The target is a bacterial ABM domain-containing protein.

Target sequence: MYVVVFEFELDPEKGDRYFELARSLRPEAERIDGFVSVERFESLTRPGHYVSVSFWRDAAAIDRWRQHAEHRRAQAEALERNLFRDFCITVAEVARSYTLAEVEAARSEGRVGWAG

Starting nanobody, numbered sequentially along its chain: QVQLQESGGGLVQAGGSLRLSCAASGHTKFIQQVGWFRQAPGKEREFVGAINRRFGRTSYADSVKDRFTISRDNAKNTVYLEMNNLKPEDTAVYYCAAAVWIGVYPDVEENYDYWGQGTQVTVSS

In silico complex, binder last:
């Protein structure tokens, strides 16, 4: 399991195009074998600053998405049209993950600690 | 939109040292990772090492581990490959590559978006 964290700042006049591109790419990302989920968040204190968090089953799934023709075209458009002021990408292997529901289930069964 | 220029190659005796430079121009602030690759005559191009932007984390091929060091100077938009204790088998054309849209593994050539033209390193016995 891998997580891709995409932190980005959009240009205030040009950056709305990013959301149009992201919306049109969503079905293509969901068709990648190994896609798990994606969610985007906006900073509460810095307008125009966002993070996209996506989860992938394995490295090959991320590589298939990176090499996807429509994704590459959207990335090229974003750089050519200066949609971003800056961004940073982090790819990490998930060491551990659990939800509140998993923690609560473990407590009611008498298991101690963080989800398994 | 990113251009890379290698320099610092040349002829050196076995046991010697060289420092290669990879100077980046264009949209350099978007570079997330810089890698070094090399290709010896009659062989496939192979990974040497890489450095990432956010944490400065380096990784190296086993064949060069402990002899080669990658560092960066962000003010000059330059990444260095410091090569020590050079061996005849290190003779190759050395390429730097930059990833704007990174993949998982730094040793996969297809994960790099921009490539320099290469610089020759020749290690004589």
């Amino acid at each position: 399991m891998y997580v891709v964290v995409f932190e980005f700042e959009l240009d205030p006049e040009k950056g709305d195009r990013y959301f149009e591109l992201a919306r049109s790419l969503r079905p293509e990302a969901e068709r990648i074998d190994g896609f798990v989920s994606v969610e985007r968040f906006e900073s509460l204190t810095r307008p125009g600053h966002y993070v996209s968090v996506s989860f992938w089953r394995d490295a090959a799934a991320i590589d298939r998405w990176r090499q996807h023709a429509e994704h590459r075209r959207a990335q090229a458009e974003a750089l050519e049209r200066n949609l971003f002021r800056d961004f940073c990408i982090t790819v990490a292997e998930v060491a551990r993950s659990y939800t509140l529901a998993e923690v609560e289930a473990a407590r009611s069964e008498g298991r101690v600690g963080w989800a398994g | 939109q990113v251009q890379l220029q290698e320099s610092g190659g040349g002829l050196v005796q076995a046991g010697g040292s060289l420092r290669l430079s990879c100077a980046a121009s264009g949209h350099t602030k978007f570079i997330q990772q810089v890698g070094w690759f090399r290709q010896a005559p009659g062989k496939e191009r192979e990974f040497v090492g890489a450095i990432n932007r956010r944490f400065g984390r380096t990784s190296y091929a086993d064949s060069v581990k402990d002899r080669f060091t990658i560092s960066r100077d962000n003010a000059k938009n330059t990444v260095y490959l410091e090569m020590n204790n050079l061996k005849p088998e290190d003779t190759a054309v050395y390429y730097c590559a930059a990833a704007v849209w990174i993949g998982v593994y730094p040793d996969v050539e297809e994960n790099y978006d921009y490539w320099g033209q290469g610089t020759q390193v020749t290690v004589s016995s």

All structures and effects on binding described here are computed, not measured.

## Trial 1: Positions 103, 111 and 113

In the nanobody's CDR3, we mutate glycine 103 to aspartate, asparagine 111 to threonine and aspartate 113 to glutamate. All lie near target Arg66: Gly103 grazes it, Asn111 hydrogen-bonds to it through the backbone, and Asp113 forms a salt bridge.

The set is predicted to be strongly deleterious. All three replacements merely brush Arg66, and binder Trp101 loses its backbone bond there too. Adding acid near this arginine apparently cannot make up for poor geometry.

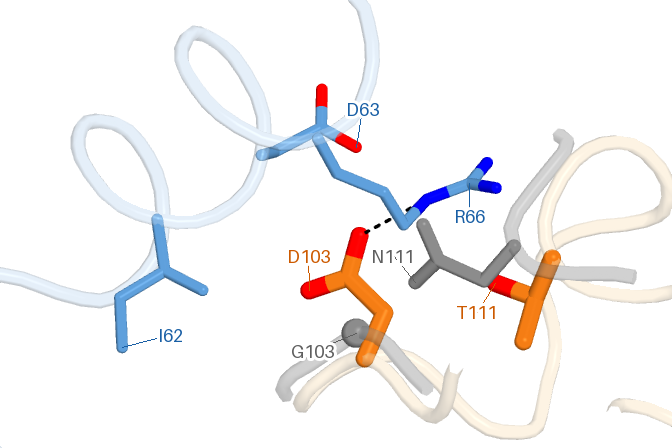
Glycine 103 to aspartate and asparagine 111 to threonine (old side chains gray, new orange), with target Ile62, Asp63 and Arg66 in blue. These views use one predicted model apiece and draw its polar contacts as dashes; the discussion ignores those that don't recur across predictions.

## Trial 2: Positions 30, 102 and 104

Next come phenylalanine 30 to lysine, isoleucine 102 to leucine and valine 104 to glutamine. Phe30, in CDR1, rests against target Leu79 and Phe84 through Phe87. Ile102 covers target Ile89 and Val91, while Val104 meets target Tyr2, Ala59, Ile62 and Val91.

This is a far poorer predicted binder, with no reliable placement on the target. Putting polar groups on two largely hydrophobic patches is a likely cause.

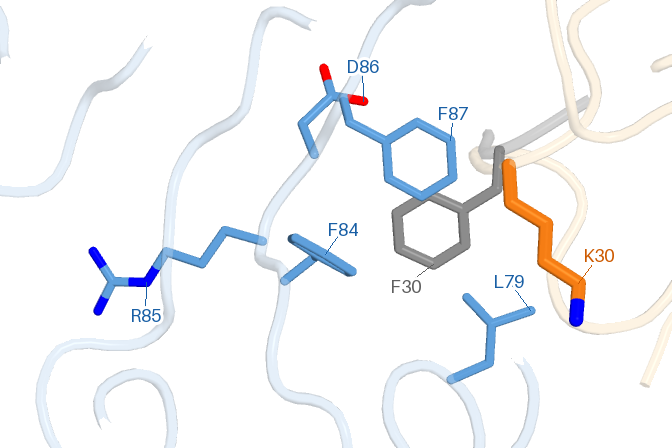
Phenylalanine 30 to lysine, overlaid on the earlier pose, with target Leu79 and Phe84 through Phe87.

## Trial 3: Positions 102 and 104

Isoleucine 102 to phenylalanine and valine 104 to leucine enlarge two hydrophobic residues that share target Val91.

Predicted binding falls sharply. Phe102 makes only glancing contacts, Leu104 no longer reaches target Ile62, and binder Asp113 loses its salt bridge. Shape seems to matter here as well as hydrophobicity.

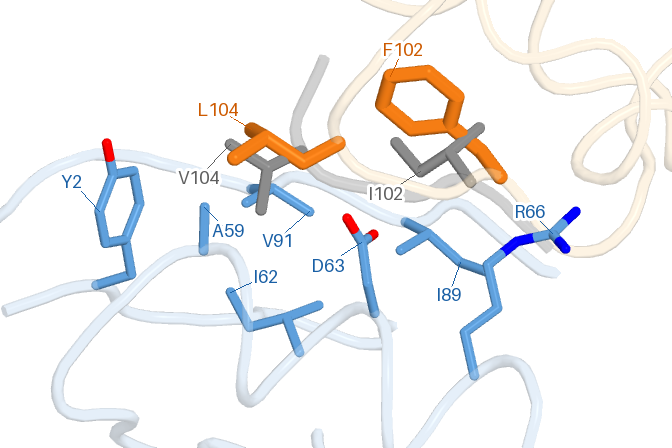
Valine 104 to leucine and isoleucine 102 to phenylalanine, near target Tyr2, Ile62, Ile89 and Val91.

## Trial 4: Positions 27, 101 and 111

The mutations are histidine 27 to tyrosine, tryptophan 101 to asparagine and asparagine 111 to tryptophan. His27 skims target Leu79, whereas Trp101 nestles among target Phe6, Gln75, Leu79, Phe87 and Ile89. Both Trp101 and Asn111 make backbone bonds to target Arg66.

Together they are predicted to be strongly deleterious, and the complex becomes uncertain. I suspect the loss of the indole, whose broad surface asparagine cannot replace.

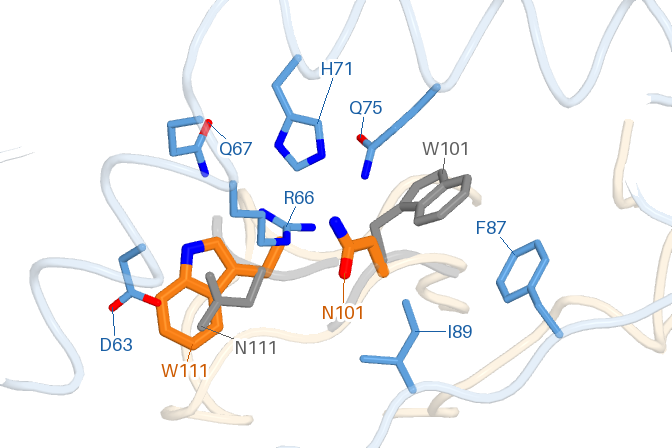
Tryptophan 101 to asparagine and asparagine 111 to tryptophan, near target Arg66, Gln75, Phe87 and Ile89.

## Trial 5: Positions 29 and 102

Lysine 29 to histidine accompanies isoleucine 102 to phenylalanine. Lys29, in CDR1, hydrogen-bonds to the backbone of target Arg85; Ile102 lies on target Ile89 and Val91.

The result is a poorer predicted binder. Phe102 keeps both neighbours this time, but His29 loses the backbone bond, perhaps for lack of reach. Binder Tyr105 also loses its bond to target Tyr2.

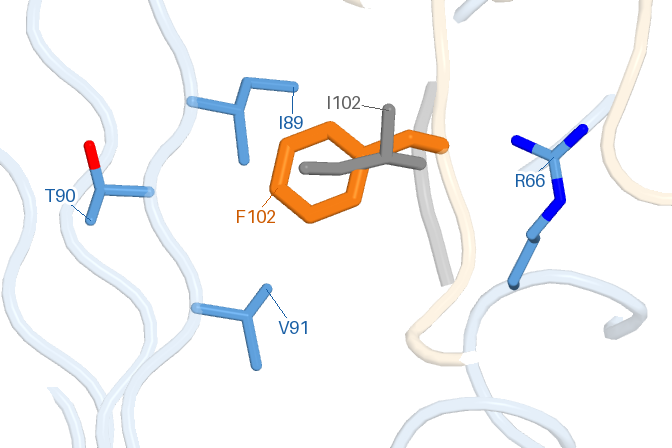
Isoleucine 102 to phenylalanine, with target Arg66, Ile89, Thr90 and Val91.

## Trial 6: Positions 30, 55 and 113

We change phenylalanine 30 to glycine, phenylalanine 55 to tryptophan and aspartate 113 to lysine. Phe30 covers the patch around target Phe87, Phe55 in CDR2 grazes target Thr90, and Asp113 pairs with target Arg66.

The predicted effect is severely deleterious, leaving no trustworthy pose. Removing an aromatic anchor and bringing positive charge toward an arginine could both contribute.

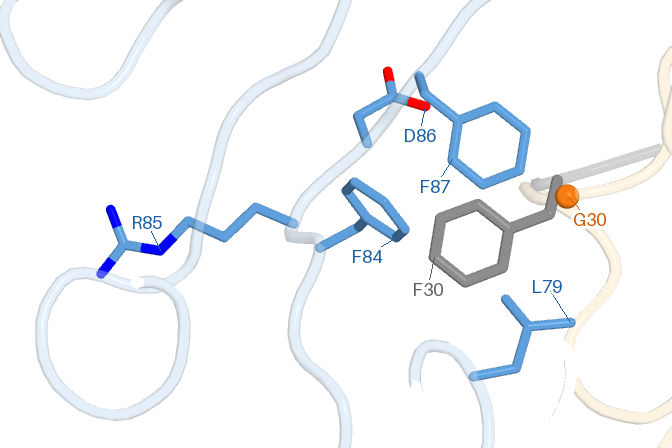
Phenylalanine 30 to glycine, overlaid on the earlier pose, with target Leu79 and Phe84 through Phe87.

## Trial 7: Positions 29 and 104

Here we try lysine 29 to arginine and valine 104 to tryptophan. Lys29 bonds to the target's Arg85 backbone, and Val104 sits among target Tyr2, Ala59, Ile62 and Val91.

This better predicted binder becomes the running best. Arg29 keeps the bond and also leans on target Asp86. Trp104 trades target Ile62 for Ala92 and bonds through its backbone to target Asp63. Broader packing may explain the gain, though neither mutation is tested alone.

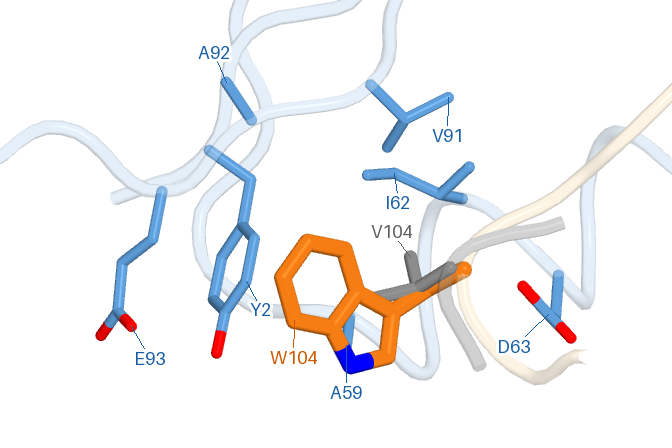
Valine 104 to tryptophan, near target Tyr2, Ala59, Asp63, Val91 and Ala92.

## Trial 8: Positions 108, 110 and 111

Further along CDR3 come valine 108 to serine, glutamate 110 to aspartate and asparagine 111 to valine. Val108 lightly touches target Asp63 and Gln67. In the running best, the Glu110 backbone bonds to target Arg72, and Asn111 bonds to target Arg66 and Gln67.

The combination is predicted to be strongly deleterious. Asp110 gains a salt bridge to Arg66 and a bond to Gln67, but Ser108 has no lasting contact and Val111 only grazes Arg66. Binder Trp101 loses contact with target Arg66 and Phe84, possibly reflecting a shifted loop.

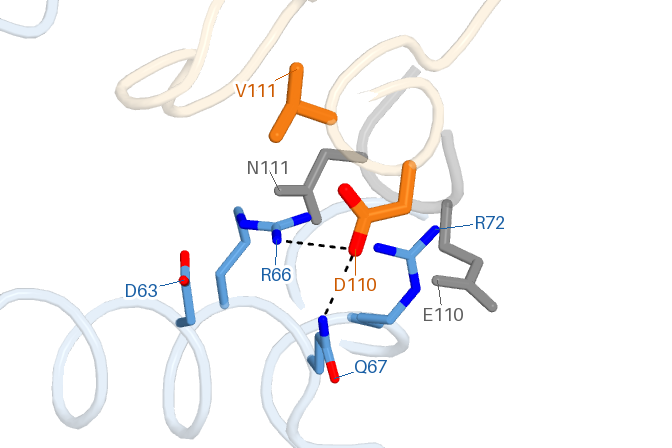
Glutamate 110 to aspartate and asparagine 111 to valine, with target Asp63, Arg66, Gln67 and Arg72.

## Trial 9: Positions 57, 110 and 111

Glutamate 110 to aspartate and asparagine 111 to valine return, again replacing partners of target Arg72, Arg66 and Gln67. They join arginine 57 to isoleucine, at a CDR2 site without persistent target contact.

These mutations are predicted to be beneficial and are carried forward. Asp110 again engages Arg66 and Gln67, Val111 rests against Arg66, and binder Asp113 pairs with Arg72. The contrast with trial 8 could come from keeping Val108, introducing Ile57, or both; their direct contacts do not explain it.

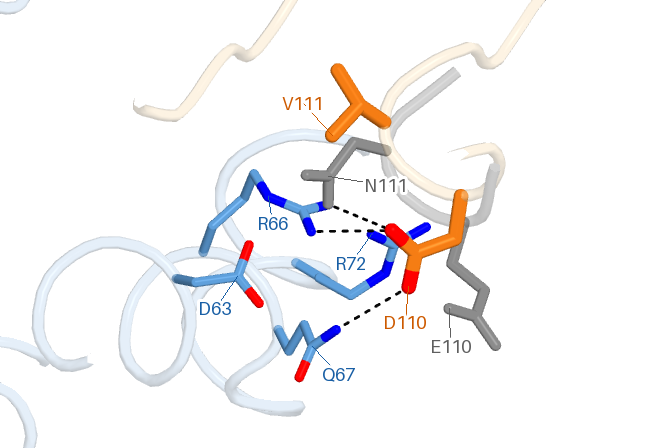
Glutamate 110 to aspartate and asparagine 111 to valine, beside target Asp63, Arg66, Gln67 and Arg72.

## Trial 10: Positions 55 and 102

Phenylalanine 55 to leucine alters a slight contact with target Thr90, and isoleucine 102 to serine alters a firmer one with target Ile89.

A much poorer predicted binder results. Leu55 has no stable contact, Ser102 only brushes target Arg66, and binder Trp101 loses target Phe6 and Ile89. Ile102 may therefore help seat the neighbouring tryptophan.

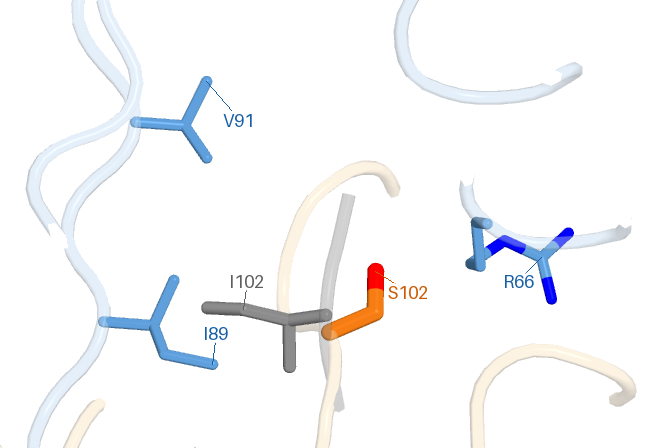
Isoleucine 102 to serine, with target Arg66, Ile89 and Val91.

## Trial 11: Positions 29 and 54

We mutate arginine 29 to glutamate and arginine 54 to asparagine. Arg29 bonds to the target's Arg85 backbone, while Arg54, in CDR2, pairs with target Glu7 and lies against Cys88.

The pair is predicted to be highly deleterious. Those interactions disappear, although Asn54 bonds to target Thr90. With Glu7 and Asp86 nearby, this part of the target probably prefers positive partners.

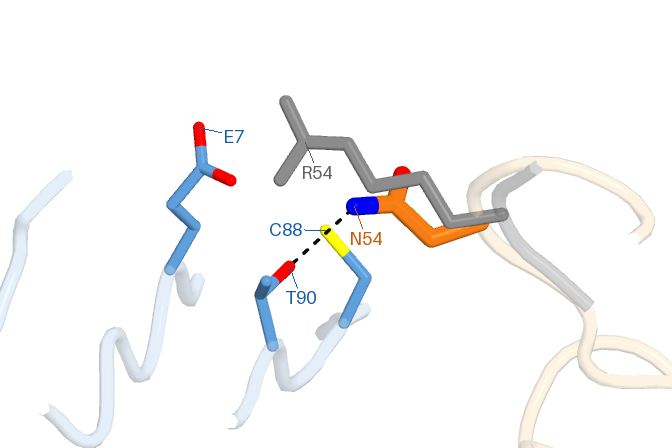
Arginine 54 to asparagine, with target Glu7, Cys88 and Thr90.

## Trial 12: Positions 32 and 54

Glutamine 32 to tryptophan comes with arginine 54 to tyrosine. Gln32, in CDR1, hydrogen-bonds to the target backbone at Phe87 and Ile89; Arg54 supplies the bridge to target Glu7.

Predicted binding is far poorer, and no dependable arrangement emerges. An amide can both donate and accept hydrogen bonds along a strand, which an indole cannot, and the lost charge may add to the cost.

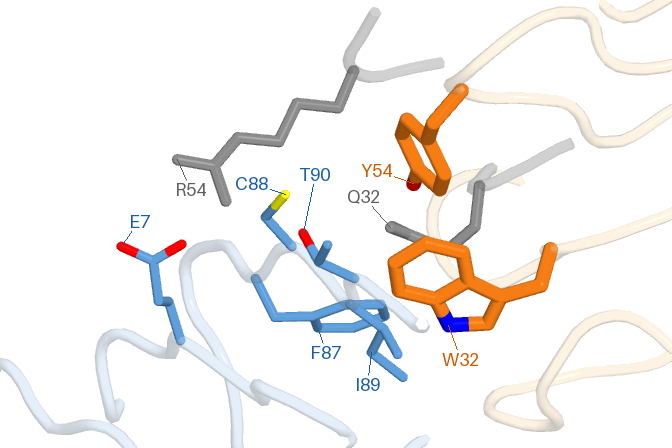
Glutamine 32 to tryptophan and arginine 54 to tyrosine, with target Glu7 and Phe87 through Thr90.

## Trial 13: Positions 30 and 111

The mutations are phenylalanine 30 to isoleucine and valine 111 to aspartate. Phe30 spans target Leu79 and Phe84 through Phe87, and Val111 leans on target Arg66.

They are predicted to be strongly deleterious. Asp111 forms a salt bridge with Arg66, but Ile30 retains only Phe87, and binder Gln32 and Ile102 lose their packing against target Ile89. The new charge pair seemingly cannot offset the lost packing.

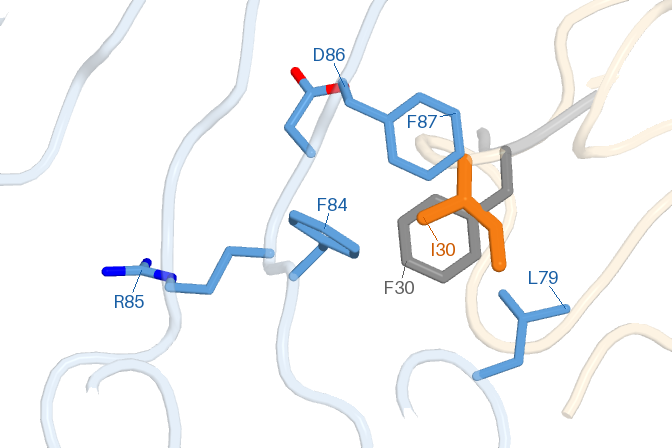
Phenylalanine 30 to isoleucine, with target Leu79 and Phe84 through Phe87.

## Trial 14: Positions 55 and 113

Phenylalanine 55 to leucine is now paired with aspartate 113 to tyrosine. Phe55 skims target Thr90, and Asp113 bridges to target Arg72.

This makes a far poorer predicted binder whose placement is uncertain. Losing the acid is a plausible cause, but Leu55 also appears in trial 10 and may share the blame.

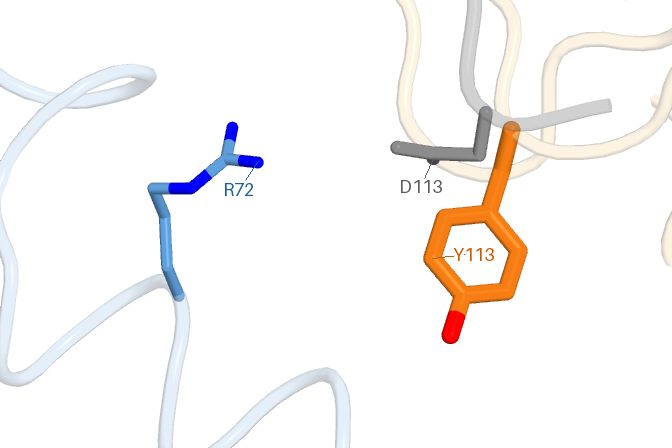
Aspartate 113 to tyrosine, beside target Arg72.

## Trial 15: Positions 33, 105 and 106

We change glutamine 33 to valine, tyrosine 105 to serine and proline 106 to threonine. Only Tyr105 consistently touches the target, at Ala59.

The set is predicted to be beneficial and joins the running best. Ser105 bonds to target Asp63 through both side chain and backbone, and the binder's Trp104 backbone bonds there too. A small hydroxyl-bearing residue may let the loop settle around this carboxylate. Val33 and Thr106 make no lasting contacts but could influence loop shape.

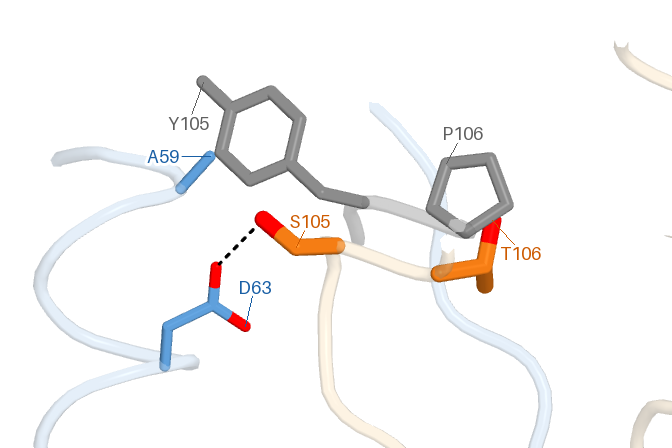
Tyrosine 105 to serine and proline 106 to threonine, with target Ala59 and Asp63.

## Trial 16: Positions 29, 55 and 111

Next are arginine 29 to alanine, phenylalanine 55 to tyrosine and valine 111 to aspartate. On the target, the old residues respectively bond to the Arg85 backbone, graze Thr90 and rest against Arg66.

The predicted effect is strongly deleterious. Ala29 loses the bond, while Tyr55 stays peripheral. Asp111 makes a backbone bond to Arg66, but binder Asp110 loses its salt bridge and its bond to target Gln67, suggesting that the adjacent acids may compete.

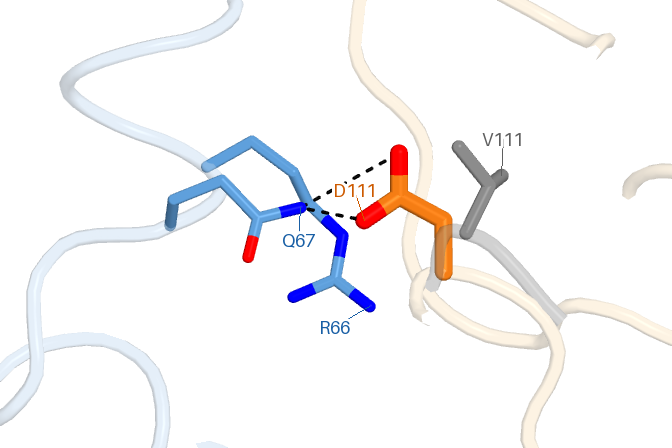
Valine 111 to aspartate, with target Arg66 and Gln67.

## Trial 17: Positions 101 and 106

Tryptophan 101 to phenylalanine accompanies a reversion, threonine 106 to proline. Trp101 now contacts target Phe6, Gln75, Leu79, Phe84 and Phe87; Thr106 has no regular target partner.

The variant is a much poorer predicted binder. Phe101 picks up target Arg66 but misses Phe6 and Phe84, and binder Asp113 takes over the Arg66 salt bridge from Asp110. The smaller ring probably underfills the site, though proline could also reshape the loop.

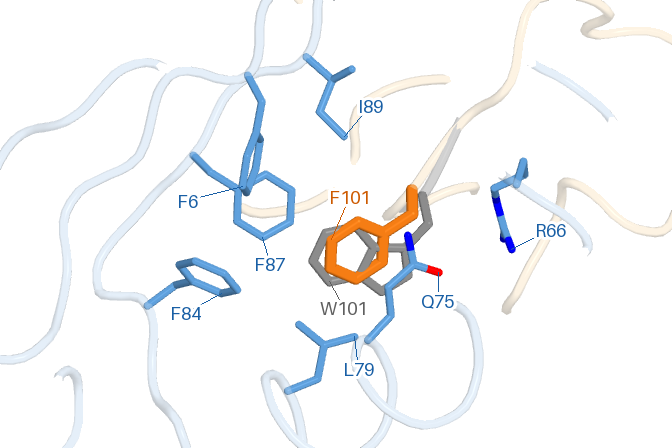
Tryptophan 101 to phenylalanine, near target Phe6, Arg66, Leu79, Phe84 and Phe87.

## Trial 18: Positions 29, 104 and 110

Arginine 29 to lysine, tryptophan 104 to valine and aspartate 110 to glutamate restore starting residues. Arg29 bonds to target Arg85, Trp104 covers target Tyr2, Ala59, Val91 and Ala92, and Asp110 holds target Arg66 and Gln67.

Reverting them is predicted to be strongly deleterious. Lys29 keeps its bond, but Val104 loses target Val91, Ala92 and the Asp63 bond while regaining Ile62, and Glu110 only brushes Arg66. That points toward the CDR3 mutations.

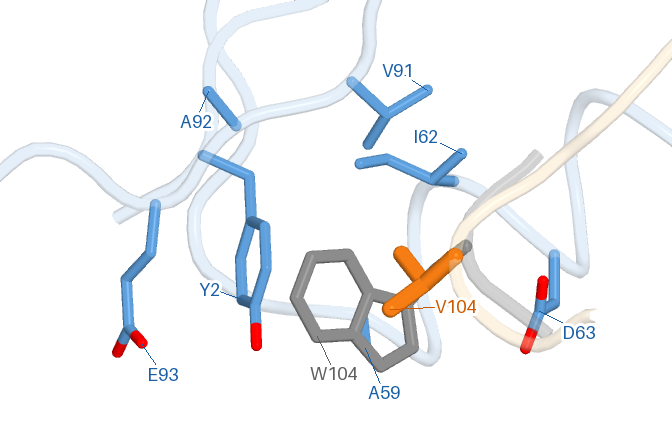
Tryptophan 104 to valine, near target Tyr2, Ala59, Ile62, Asp63, Val91 and Ala92.

## What the predictions favor

The overall best is the trial 15 design, which also carries the mutations from trials 7 and 9. It is a far better predicted binder than the start, with a confidently modelled interface.

Final sequence: QVQLQESGGGLVQAGGSLRLSCAASGHTRFIQVVGWFRQAPGKEREFVGAINRRFGITSYADSVKDRFTISRDNAKNTVYLEMNNLKPEDTAVYYCAAAVWIGWSTDVEDVYDYWGQGTQVTVSS

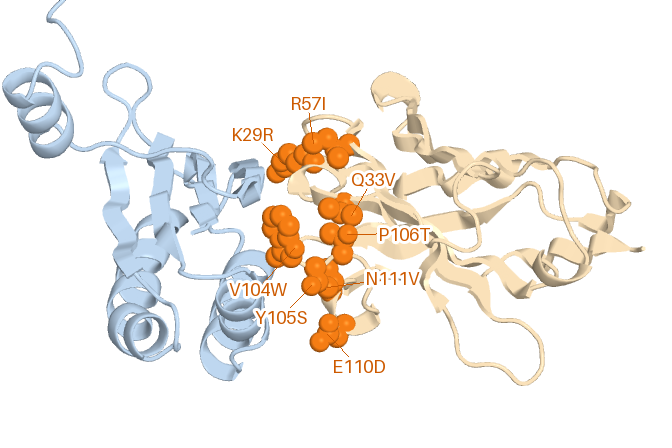
The final complex, with the target pale blue, the binder pale orange and side chains that differ from the start as orange spheres.

The predictions favor broad aromatic packing: binder Phe30 and Trp101 around target Leu79 and Phe87, and binder Trp104 beside target Tyr2 and Val91, with binder Ile102 on target Ile89. Along the target's strands, they favor the binder's Gln32 amide for backbone hydrogen bonds and long basic side chains at 29, 53 and 54, which meet the target's Arg85 backbone, Asp86 and Glu7 respectively. Against the helical surface, short side chains fare best: binder Ser105 at target Asp63, and binder Asp110 and Val111 at target Arg66.

Because the mutations come in groups, these individual preferences remain inferences. The predictions argue against shrinking the aromatic anchors, making the hydrophobic positions polar, removing positive charge at 29 or 54, placing a second acid at 111, or giving up packing for an extra salt bridge.